# Pairing with an exposed strand: a minibinder against a ComEC/Rec2 domain

The site poses a mixed chemical problem. One strand of the target lies open along its edge, offering backbone hydrogen bonds to any strand laid beside it. Its side chains alternate between arginines and aromatic or aliphatic groups, so a partner strand meets positive charge on one face and a greasy surface on the other. Around it lie more aromatic residues, a lysine, an aspartate and two histidines. A binder must satisfy all of these at once.

The target is a ComEC/Rec2 family competence protein from Lactobacillaceae, possibly one domain of it; the family is known for its role in DNA uptake.

Target sequence: MKVVHPFTPGLGGNEDSMVLTGQYGGLQFMFTGDLGQDGEKKIIAHYPQLRTDVLKLGHHGSKTSSAPEFIQALQPKVGIISAGRHNRYGHPNQETLATLEQQHVPYFNTQTNGMIRYRFRAHHPGYWETVMKEDAT

The binder is a 66-residue minibinder.

Starting design: QDLNDPNLEVIIEFMKAKPEDLEKVKGFEVLESRNGISVYPPEEKDGIEIIIIFDDNTKILITIRR

Computed backbone of the complex, before any changes:
């Protein structure tokens, strides 16, 4: 697992949120936290060739994250949203879902799919599994 | 662990962190967490477990087992 962001140690706040990447079961994974859209744009400017297969979306699918340019540059095959079922902020936001749908990125959401698993063994394709046994949207 | 060993299964799970998970972060992973990601040291009971807790309270559990 490798650190993509921050590029240098920061003072805290959402703009210093870590972004991690790693390869698992033949897929490239990218995991984000509370990093906002400005930080996302800096990542793709710093790494213009950066791609991922699986993107864990930031900030529970908040509209303050998941810049359309970030999603477009990474070209993820699937998104992962971790959000509470009846959260106060309406996460995931419709703006975030619209970005994914406009760019034809299927996604899992813990609200509807429950726990989301990816399972693999060496030299075998991995597969997705959910507690609710629903496909990605 | 040897991820090239086909007898090992790797499981990556995405979920919401529970309050007890956040207690572990404060006691163990706080040194690495600055509005970012908290990583627990691996445990080697029935294999290896790696817990990553993001500042948006997403828990990622990576299990490597036979």
């Amino acid at each position: 697992m490798k650190v993509v962001h921050p590029f240098t140690p920061g003072l805290g706040g959402n703009e210093d949120s870590m972004v991690l990447t790693g390869q698992y079961g033949g897929l490239q994974f990218m995991f984000t936290g509370d990093l906002g859209q400005d930080g996302e744009k800096k990542i793709i400017a710093h790494y213009p060739q950066l791609r991922t297969d699986v993107l864990k979306l930031g900030h529970h699918g908040s509209k303050t994250s998941s810049a359309p340019e970030f999603i477009q540059a990474l070209q993820p095959k699937v998104g992962i949203i971790s959000a509470g079922r009846h959260n106060r902020y309406g996460h995931p936001n419709q703006e975030t879902l619209a970005t994914l749908e406009q760019q034809h990125v299927p996604y899992f959401n813990t609200q509807t799919n429950g726990m989301i698993r990816y399972r693999f063994r060496a030299h075998h394709p991995g597969y997705w599994e959910t507690v609710m046994k629903e496909d990605a949207t | 662990q040897d991820l090239n060993d086909p007898n090992l299964e790797v499981i990556i799970e995405f979920m919401k962190a529970k309050p007890e998970d956040l207690e572990k972060v404060k006691g163990f992973e706080v040194l690495e967490s600055r509005n970012g990601i908290s990583v627990y040291p691996p445990e080697e009971k029935d294999g290896i477990e790696i817990i990553i807790i993001f500042d948006d309270n997403t828990k990622i559990l990576i299990t490597i087992r036979r």

Structures and effects alike are computed, not measured: each effect reported here rests on an interface score from a structure prediction model.

In the starting model, binder strand 1 pairs with the target strand running from I116 to R121. Binder E9 and E13 form salt bridges with target R119 and R117, while binder F14 sits among target aromatics. Each candidate below alters the working design, the best one so far, and replaces it only if it is predicted to do better.

## Strand 2, F14 and the T58 contact

The first candidate is E32L. Binder E32, on strand 2, has no steady contact with the target. E32L against the target: no appreciable effect predicted. The working design stays. L32 finds no steady contact either, which probably explains why so little changes.

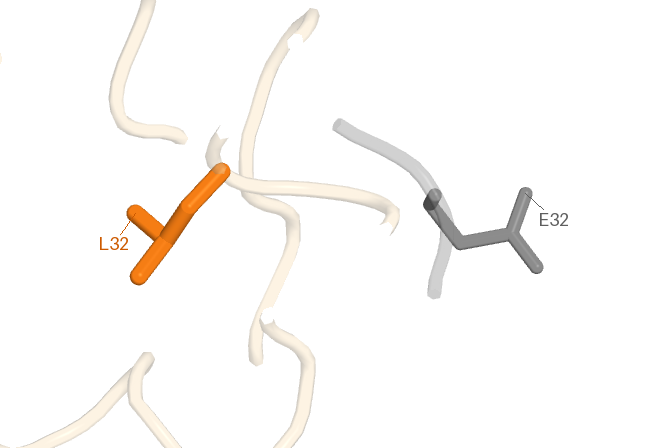
E32L, with the old side chain in gray and the new one in orange; no target residue (these are blue in the close-ups) is near enough to be drawn. Only one of the repeated predictions is pictured each time, with dashes for its possible hydrogen bonds; the text goes by what most predictions agree on, which may be fewer bonds.

The next candidate pairs L3T with F14M. Binder L3, in the N-terminal loop, only grazes target A122. Binder F14, on strand 1, packs against target F29, F31, K56, I80, I116 and W128, and its backbone pairs with I116. As a result of L3T and F14M, much affinity toward the target is predicted to be lost, and the working design stays. The model finds no dependable placement, so no new contacts can be read. Losing an aromatic ring from an aromatic pocket is a plausible cause, but the pair does not isolate it.

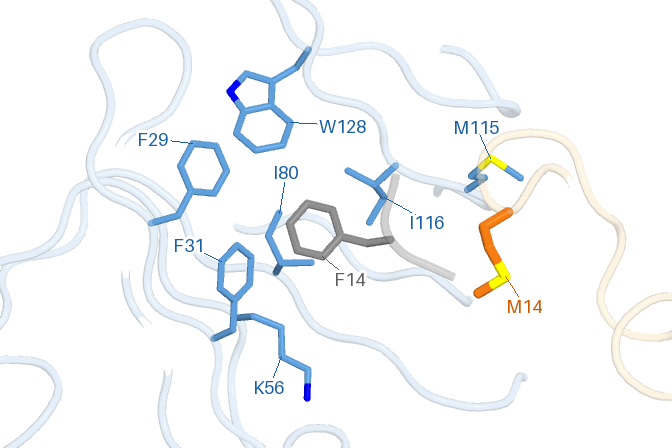
F14M, laid onto the earlier design's pose, with target F29, F31, K56, I80, M115, I116 and W128.

N35D and T58L come together. Binder N35, a loop residue, lightly touches target G12 and S17. Binder T58, on strand 5, hydrogen-bonds to target K56 and S82 and packs on both. In simulations of the complex with the target, the N35D, T58L variant is predicted to bind about as favorably as the working design, which is kept. D35 now packs on S17, and L58 still packs on K56 and S82. Leucine's side chain cannot hydrogen-bond, so the retained packing may offset that loss. Nearby, binder D55 gives up its hydrogen bonds to S17 and the backbone of D34.

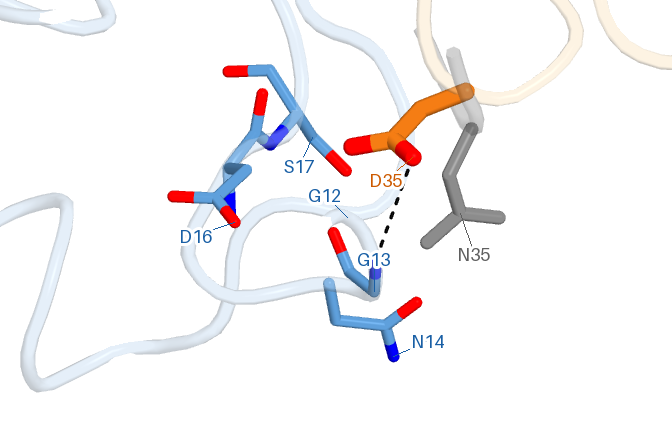
N35D, with target G12, G13, N14, D16 and S17.

## Along strand 1

V10D changes a binder residue whose backbone pairs with target F120 and whose side chain packs on that ring. Predicted binding after V10D is far weaker, and the working design stays. No reliable pose emerges. A likely reason is that a charged carboxylate is a poor neighbor for a nonpolar aromatic ring.

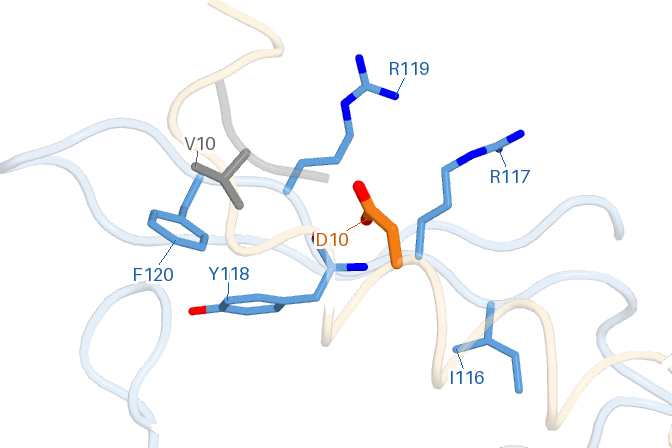
V10D, laid onto the earlier design's pose, with target I116, R117, Y118, R119 and F120.

V10D returns, now with T58A. The old contacts are those already described: V10 on target F120, and T58 with target K56 and S82. V10D and T58A against the target: strongly unfavorable, by prediction. The working design stays. Again the pose is unreliable. V10D alone has a similarly large predicted cost, so this candidate says little about T58A, although alanine does remove the hydroxyl group.

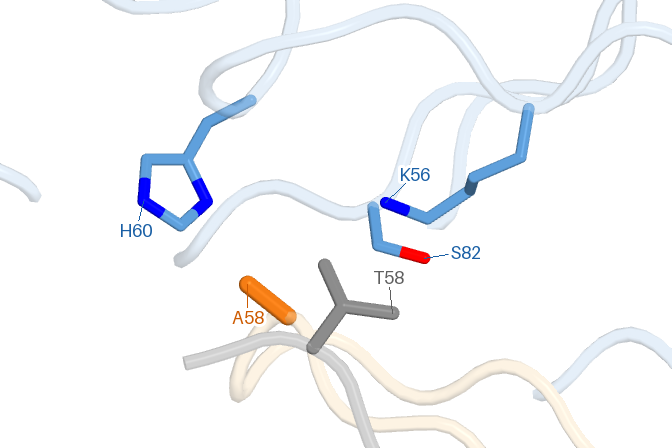
T58A, with target K56, H60 and S82.

F14G tests the aromatic residue by itself, removing the side chain that packs on target F29, F31, K56, I80, I116 and W128. As a result of F14G, affinity toward the target is predicted to be lost, by a large margin. The working design stays. No trustworthy pose remains to inspect. The simplest inference is that glycine leaves the nonpolar pocket unfilled.

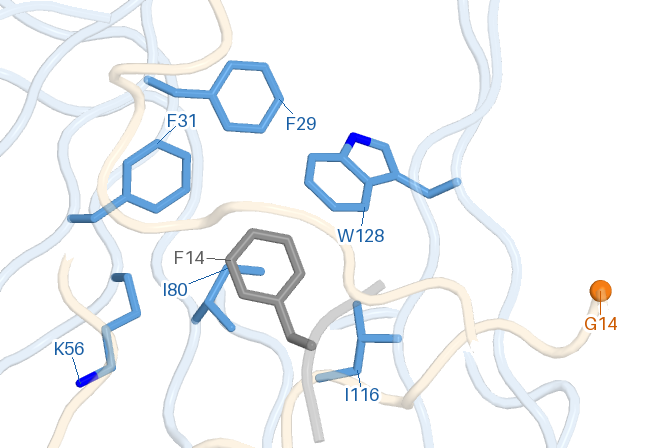
F14G, laid onto the earlier design's pose, with target F29, F31, K56, I80, I116 and W128.

I12M and I62L are tried together. Binder I12 packs on target Y24 and F29 while its backbone pairs with Y118; binder I62, on strand 5, just brushes target M1. In simulations of the complex with the target, the I12M, I62L variant is predicted to bind far less favorably than the working design, which is retained. The model commits to no pose. Both new residues are nonpolar, so polarity does not explain the loss; side-chain shape may matter, but neither substitution is isolated.

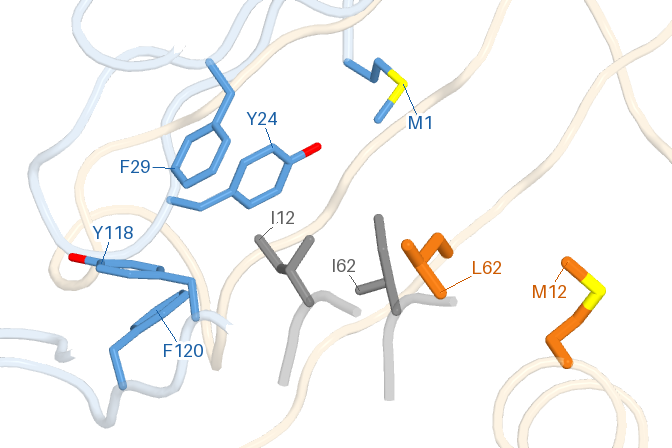
I12M and I62L, laid onto the earlier design's pose, with target M1, Y24, F29, Y118 and F120.

I12V now comes with I48T. I12 has the contacts just given, and binder I48, on strand 4, has no steady one. Predicted binding after I12V and I48T is stronger, so this candidate becomes the working design. V12 keeps its backbone pairing and packs on target Y24, F29 and Y118; T48 still touches nothing steadily. The smaller valine evidently still suits this nonpolar surface, but the predicted gain belongs to the pair. Elsewhere, binder V10 also reaches Y24, and I52 reaches L20.

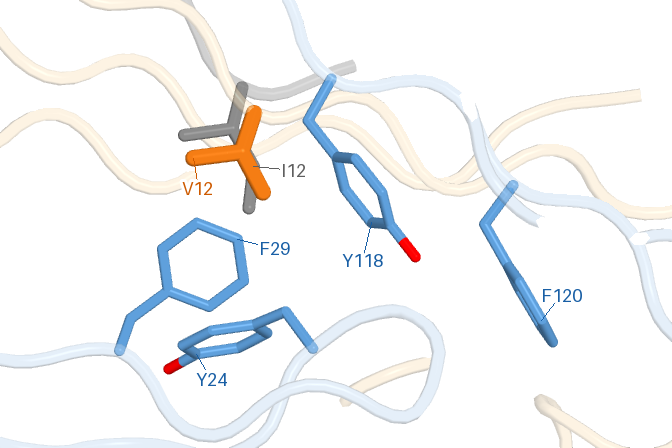
I12V, with target Y24, F29, Y118 and F120.

I11K replaces a binder isoleucine that packs on target R117. I11K against the target: strongly unfavorable, by prediction. The working design stays. No clear pose results. Placing a positive lysine beside a positive arginine probably causes repulsion.

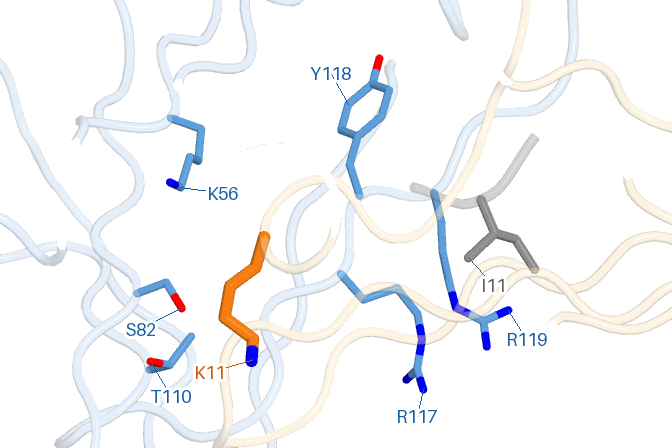
I11K, laid onto the earlier design's pose, with target K56, S82, T110, R117, Y118 and R119.

## The end of strand 1, and strand 4

K16L is combined with I50M. Binder K16, near the end of strand 1, packs on target G84; binder I50, on strand 4, barely meets target Y24. As a result of K16L and I50M, affinity toward the target is predicted to be neither gained nor lost, and the working design stays. L16 packs on S82 and A83 instead, and M50 skims M1. Binder V10 loses Y24 and V12 loses Y118, while D56 gains H59. These contacts do not say why the balance comes out even.

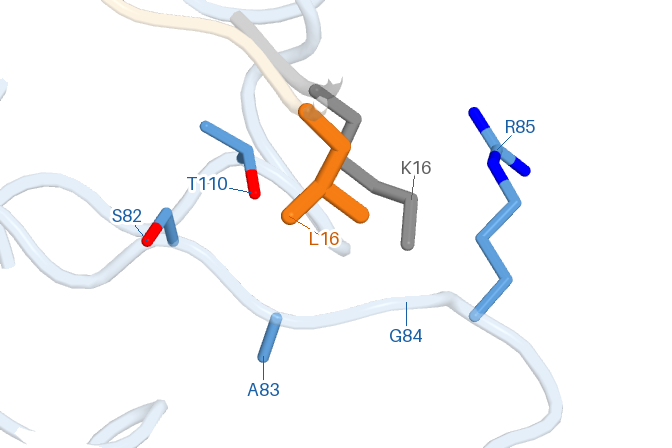
K16L, with target S82, A83, G84, R85 and T110.

I50R is tried alone, again at the position that barely meets target Y24. In simulations of the complex with the target, the I50R variant is predicted to bind more favorably than the working design, and it takes that design's place. R50 itself makes no steady contact. The pose shifts, however, and binder Q1 now hydrogen-bonds to the backbone of target Q23 and G25 and packs on Y24. The predicted benefit therefore looks indirect, and the contacts do not reveal how the arginine brings it about.

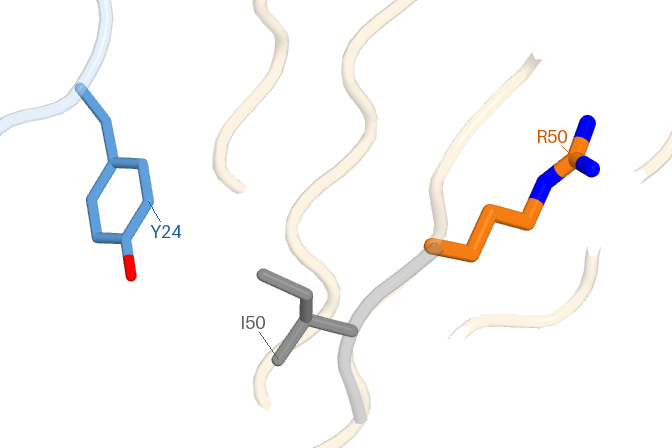
I50R, with target Y24.

## The N-terminal loop and the D56 turn

L8F and E32A form the next candidate. Binder L8 packs on target F120 and its backbone pairs with A122; binder E32 now packs on target M18. Predicted binding after L8F and E32A is about the same, so the working design stays. F8 and A32 keep all those contacts, which fits the small effect. Binder N4 gains a backbone hydrogen bond to H123, while V10 loses its packing on F120.

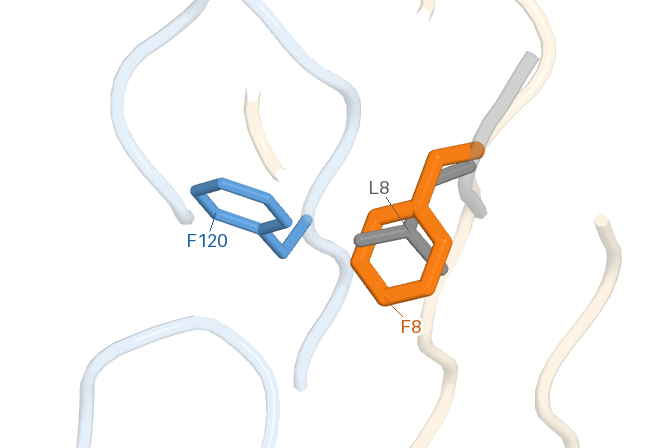
L8F, with target F120.

D56E lengthens a binder side chain that hydrogen-bonds to target H60 and packs on it. D56E against the target: unfavorable, by prediction. The working design stays. E56 makes no steady contact. Because the charge is unchanged, the extra length is the likelier problem. Binder Q1 also loses Y24 and the backbone of Q23, and F14 loses W128.

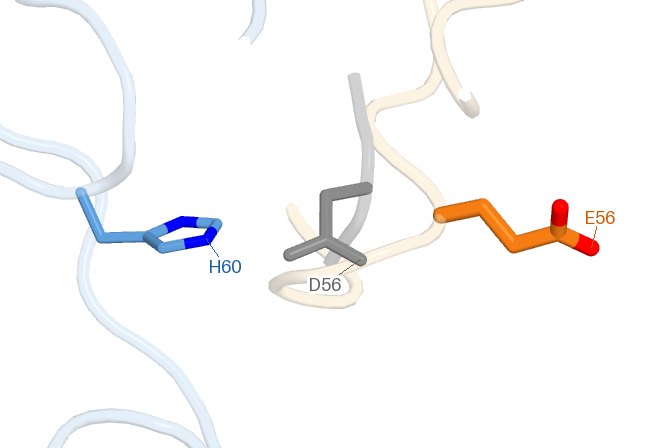
D56E, with target H60.

L8E arrives with V10Q. L8 touches target F120 and pairs with A122; V10 packs on target Y24, G25 and F120, with its backbone paired to F120. As a result of L8E and V10Q, affinity toward the target is predicted to be lost, and the working design stays. E8 only grazes F120. Q10 keeps its contacts with F120 but drops Y24 and G25, and binder Q1 loses its contacts with Q23, Y24 and G25. Polar groups probably suit this nonpolar patch poorly, though the two substitutions cannot be separated.

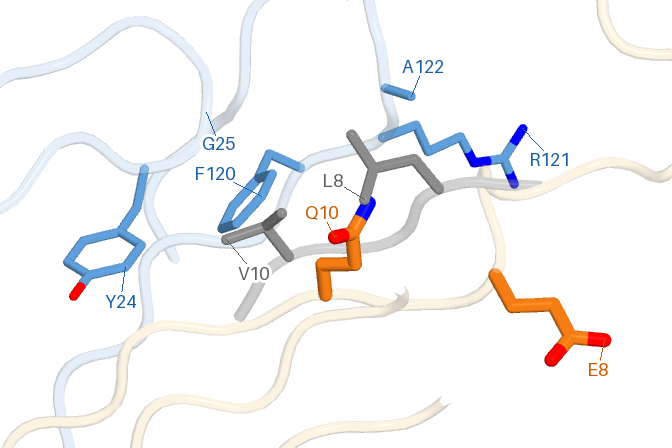
V10Q and L8E, with target Y24, G25, F120, R121 and A122.

V10I is joined to D56E. V10 and D56 start from the contacts given above: target Y24, G25 and F120 for one, H60 for the other. In simulations of the complex with the target, the V10I, D56E variant is predicted to bind less favorably than the working design, which stays. I10 keeps every contact of V10, whereas E56 again has no steady one. D56E alone is also predicted to weaken binding, so it may account for the loss; V10I on its own remains untested.

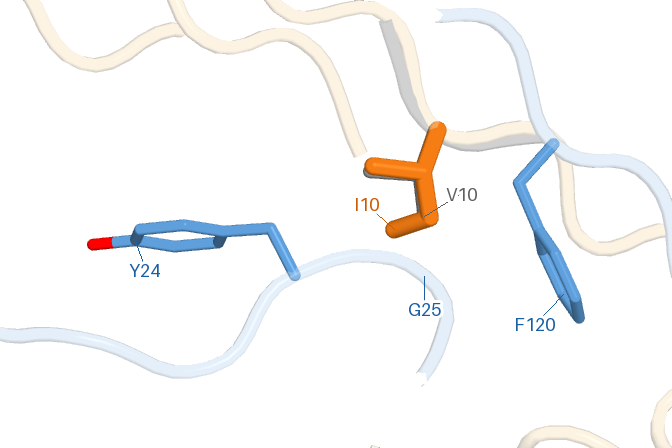
V10I, with target Y24, G25 and F120.

P6I and I62V are next. Binder P6 lightly touches target A122 and H123; I62 now packs on target Y24 and F31. Predicted binding after P6I and I62V is about the same, and the working design stays. I6 packs on H123, while V62 keeps Y24 but not F31. The small gain and small loss in contact may offset each other.

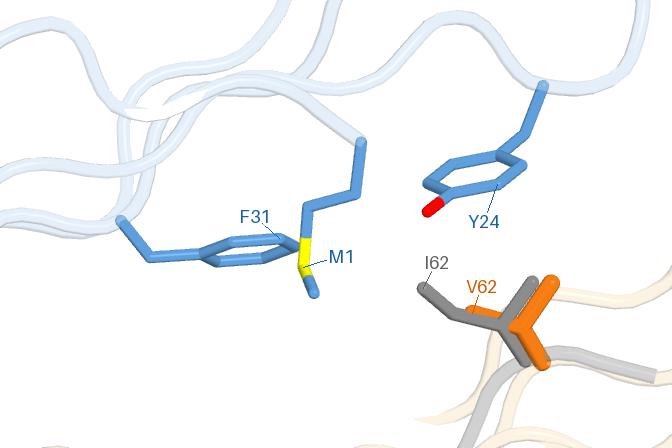
I62V, with target M1, Y24 and F31.

## Strand 2 again, and the outer positions

E32L reappears, this time with P41R. In the current pose, E32 packs on target M18, while binder P41, on strand 3, has no steady contact. E32L and P41R against the target: strongly favorable, by prediction. This candidate becomes the working design. L32 packs on both M18 and L20, a nonpolar match that may contribute; R41 still touches nothing steadily. Binder I37 also gains F31, and D55 gains K56 and the backbone of G33. The pair shares the credit, since E32L alone made little predicted difference in the starting design.

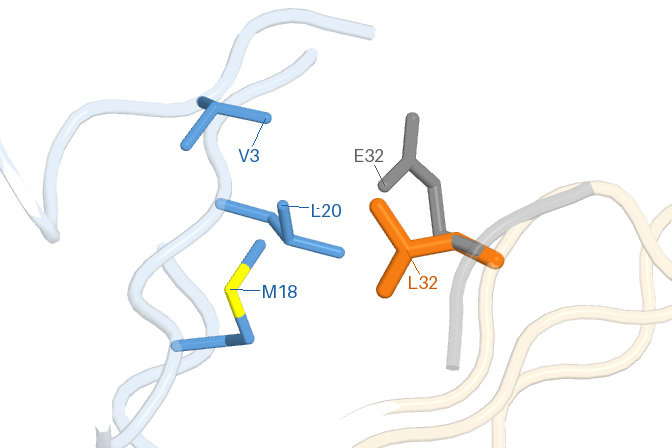
E32L, with target V3, M18 and L20.

Q1Y is paired with N57K. Binder Q1 hydrogen-bonds to the backbone of target Q23 and G25 and packs on Y24; binder N57, in a loop, packs on target H60 and G84. As a result of Q1Y and N57K, much affinity toward the target is predicted to be lost. The working design stays. Y1 merely grazes G26, and K57 lightly touches D34 and H60. Binder I37 also loses L20, F31 and G33. The lost contacts fit the outcome, but do not show which substitution is responsible.

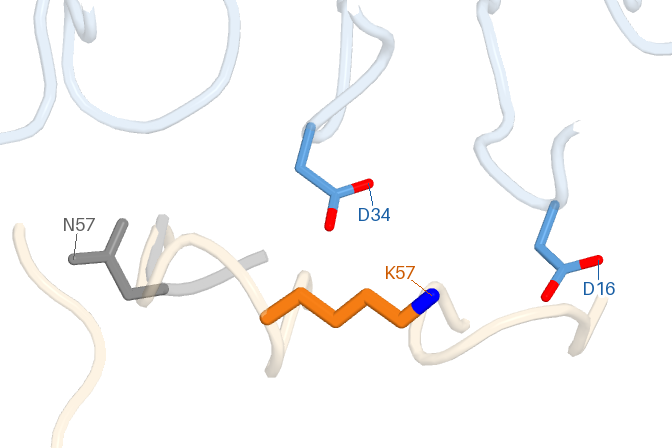
N57K, with target D16 and D34.

K16R and K18R are tried together. K16 packs on target G84, and binder K18, in the following loop, has no steady contact. In simulations of the complex with the target, the K16R, K18R variant is predicted to bind about as favorably as the working design, which is kept. R16 still packs on G84 and R18 remains free. Both positive charges are preserved, which fits the lack of change.

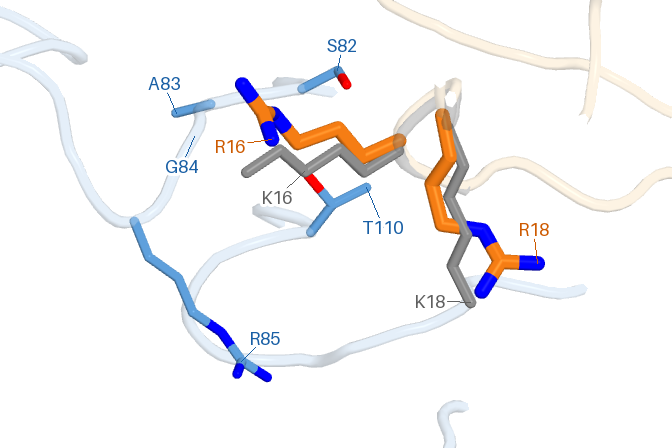
K16R and K18R, with target S82, A83, G84, R85 and T110.

The best design overall is therefore the one that carries I12V, I48T, I50R, E32L and P41R. Its predicted binding is far stronger than that of the starting design.

Final design: QDLNDPNLEVIVEFMKAKPEDLEKVKGFEVLLSRNGISVYRPEEKDGTERIIIFDDNTKILITIRR

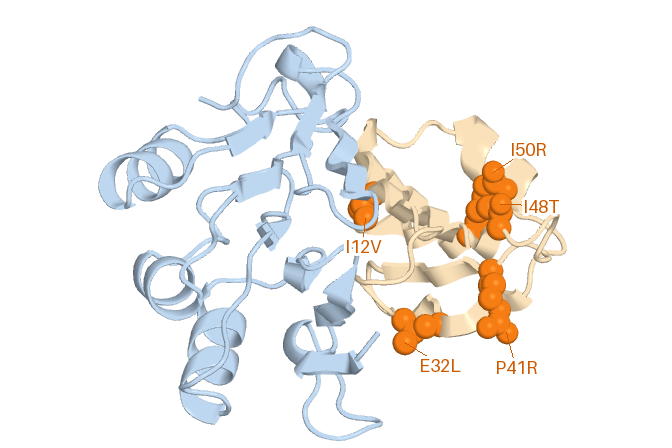
The whole final complex, with the target in pale blue, the binder in pale orange, and the side chains that differ from the start as orange spheres.

## What this target wants from a binder

The predictions favor a strand that pairs with target residues 116 to 122 and matches their alternating character. At position 14 they favor phenylalanine among F29, F31, I80 and W128: glycine alone is predicted to be very costly, and methionine fares badly alongside L3T. Position 12 suits valine against Y24, F29 and Y118, although its predicted gain came with I48T. Position 10 should stay nonpolar beside F120; aspartate is strongly disfavored, while isoleucine is unresolved.

Facing the arginines, binder E9 and E13 keep their salt bridges in the final model, though neither was varied. Position 11 should not carry a lysine near R117.

At the turn, aspartate at 56 is favored over glutamate for reaching H60. Leucine at 32 suits M18 and L20 in the final design, but its predicted benefit appears only with P41R. Arginine at 50 is predicted to help without a direct contact. Q1 makes useful-looking contacts near Y24, though its one replacement was tested only together with N57K.

Position 16 appears tolerant, since leucine and arginine both leave the prediction about level, each in a pair. The main things to avoid, as the predictions have it, are an empty or poorly filled pocket at F14, charge against F120, and added positive charge beside the target's arginines.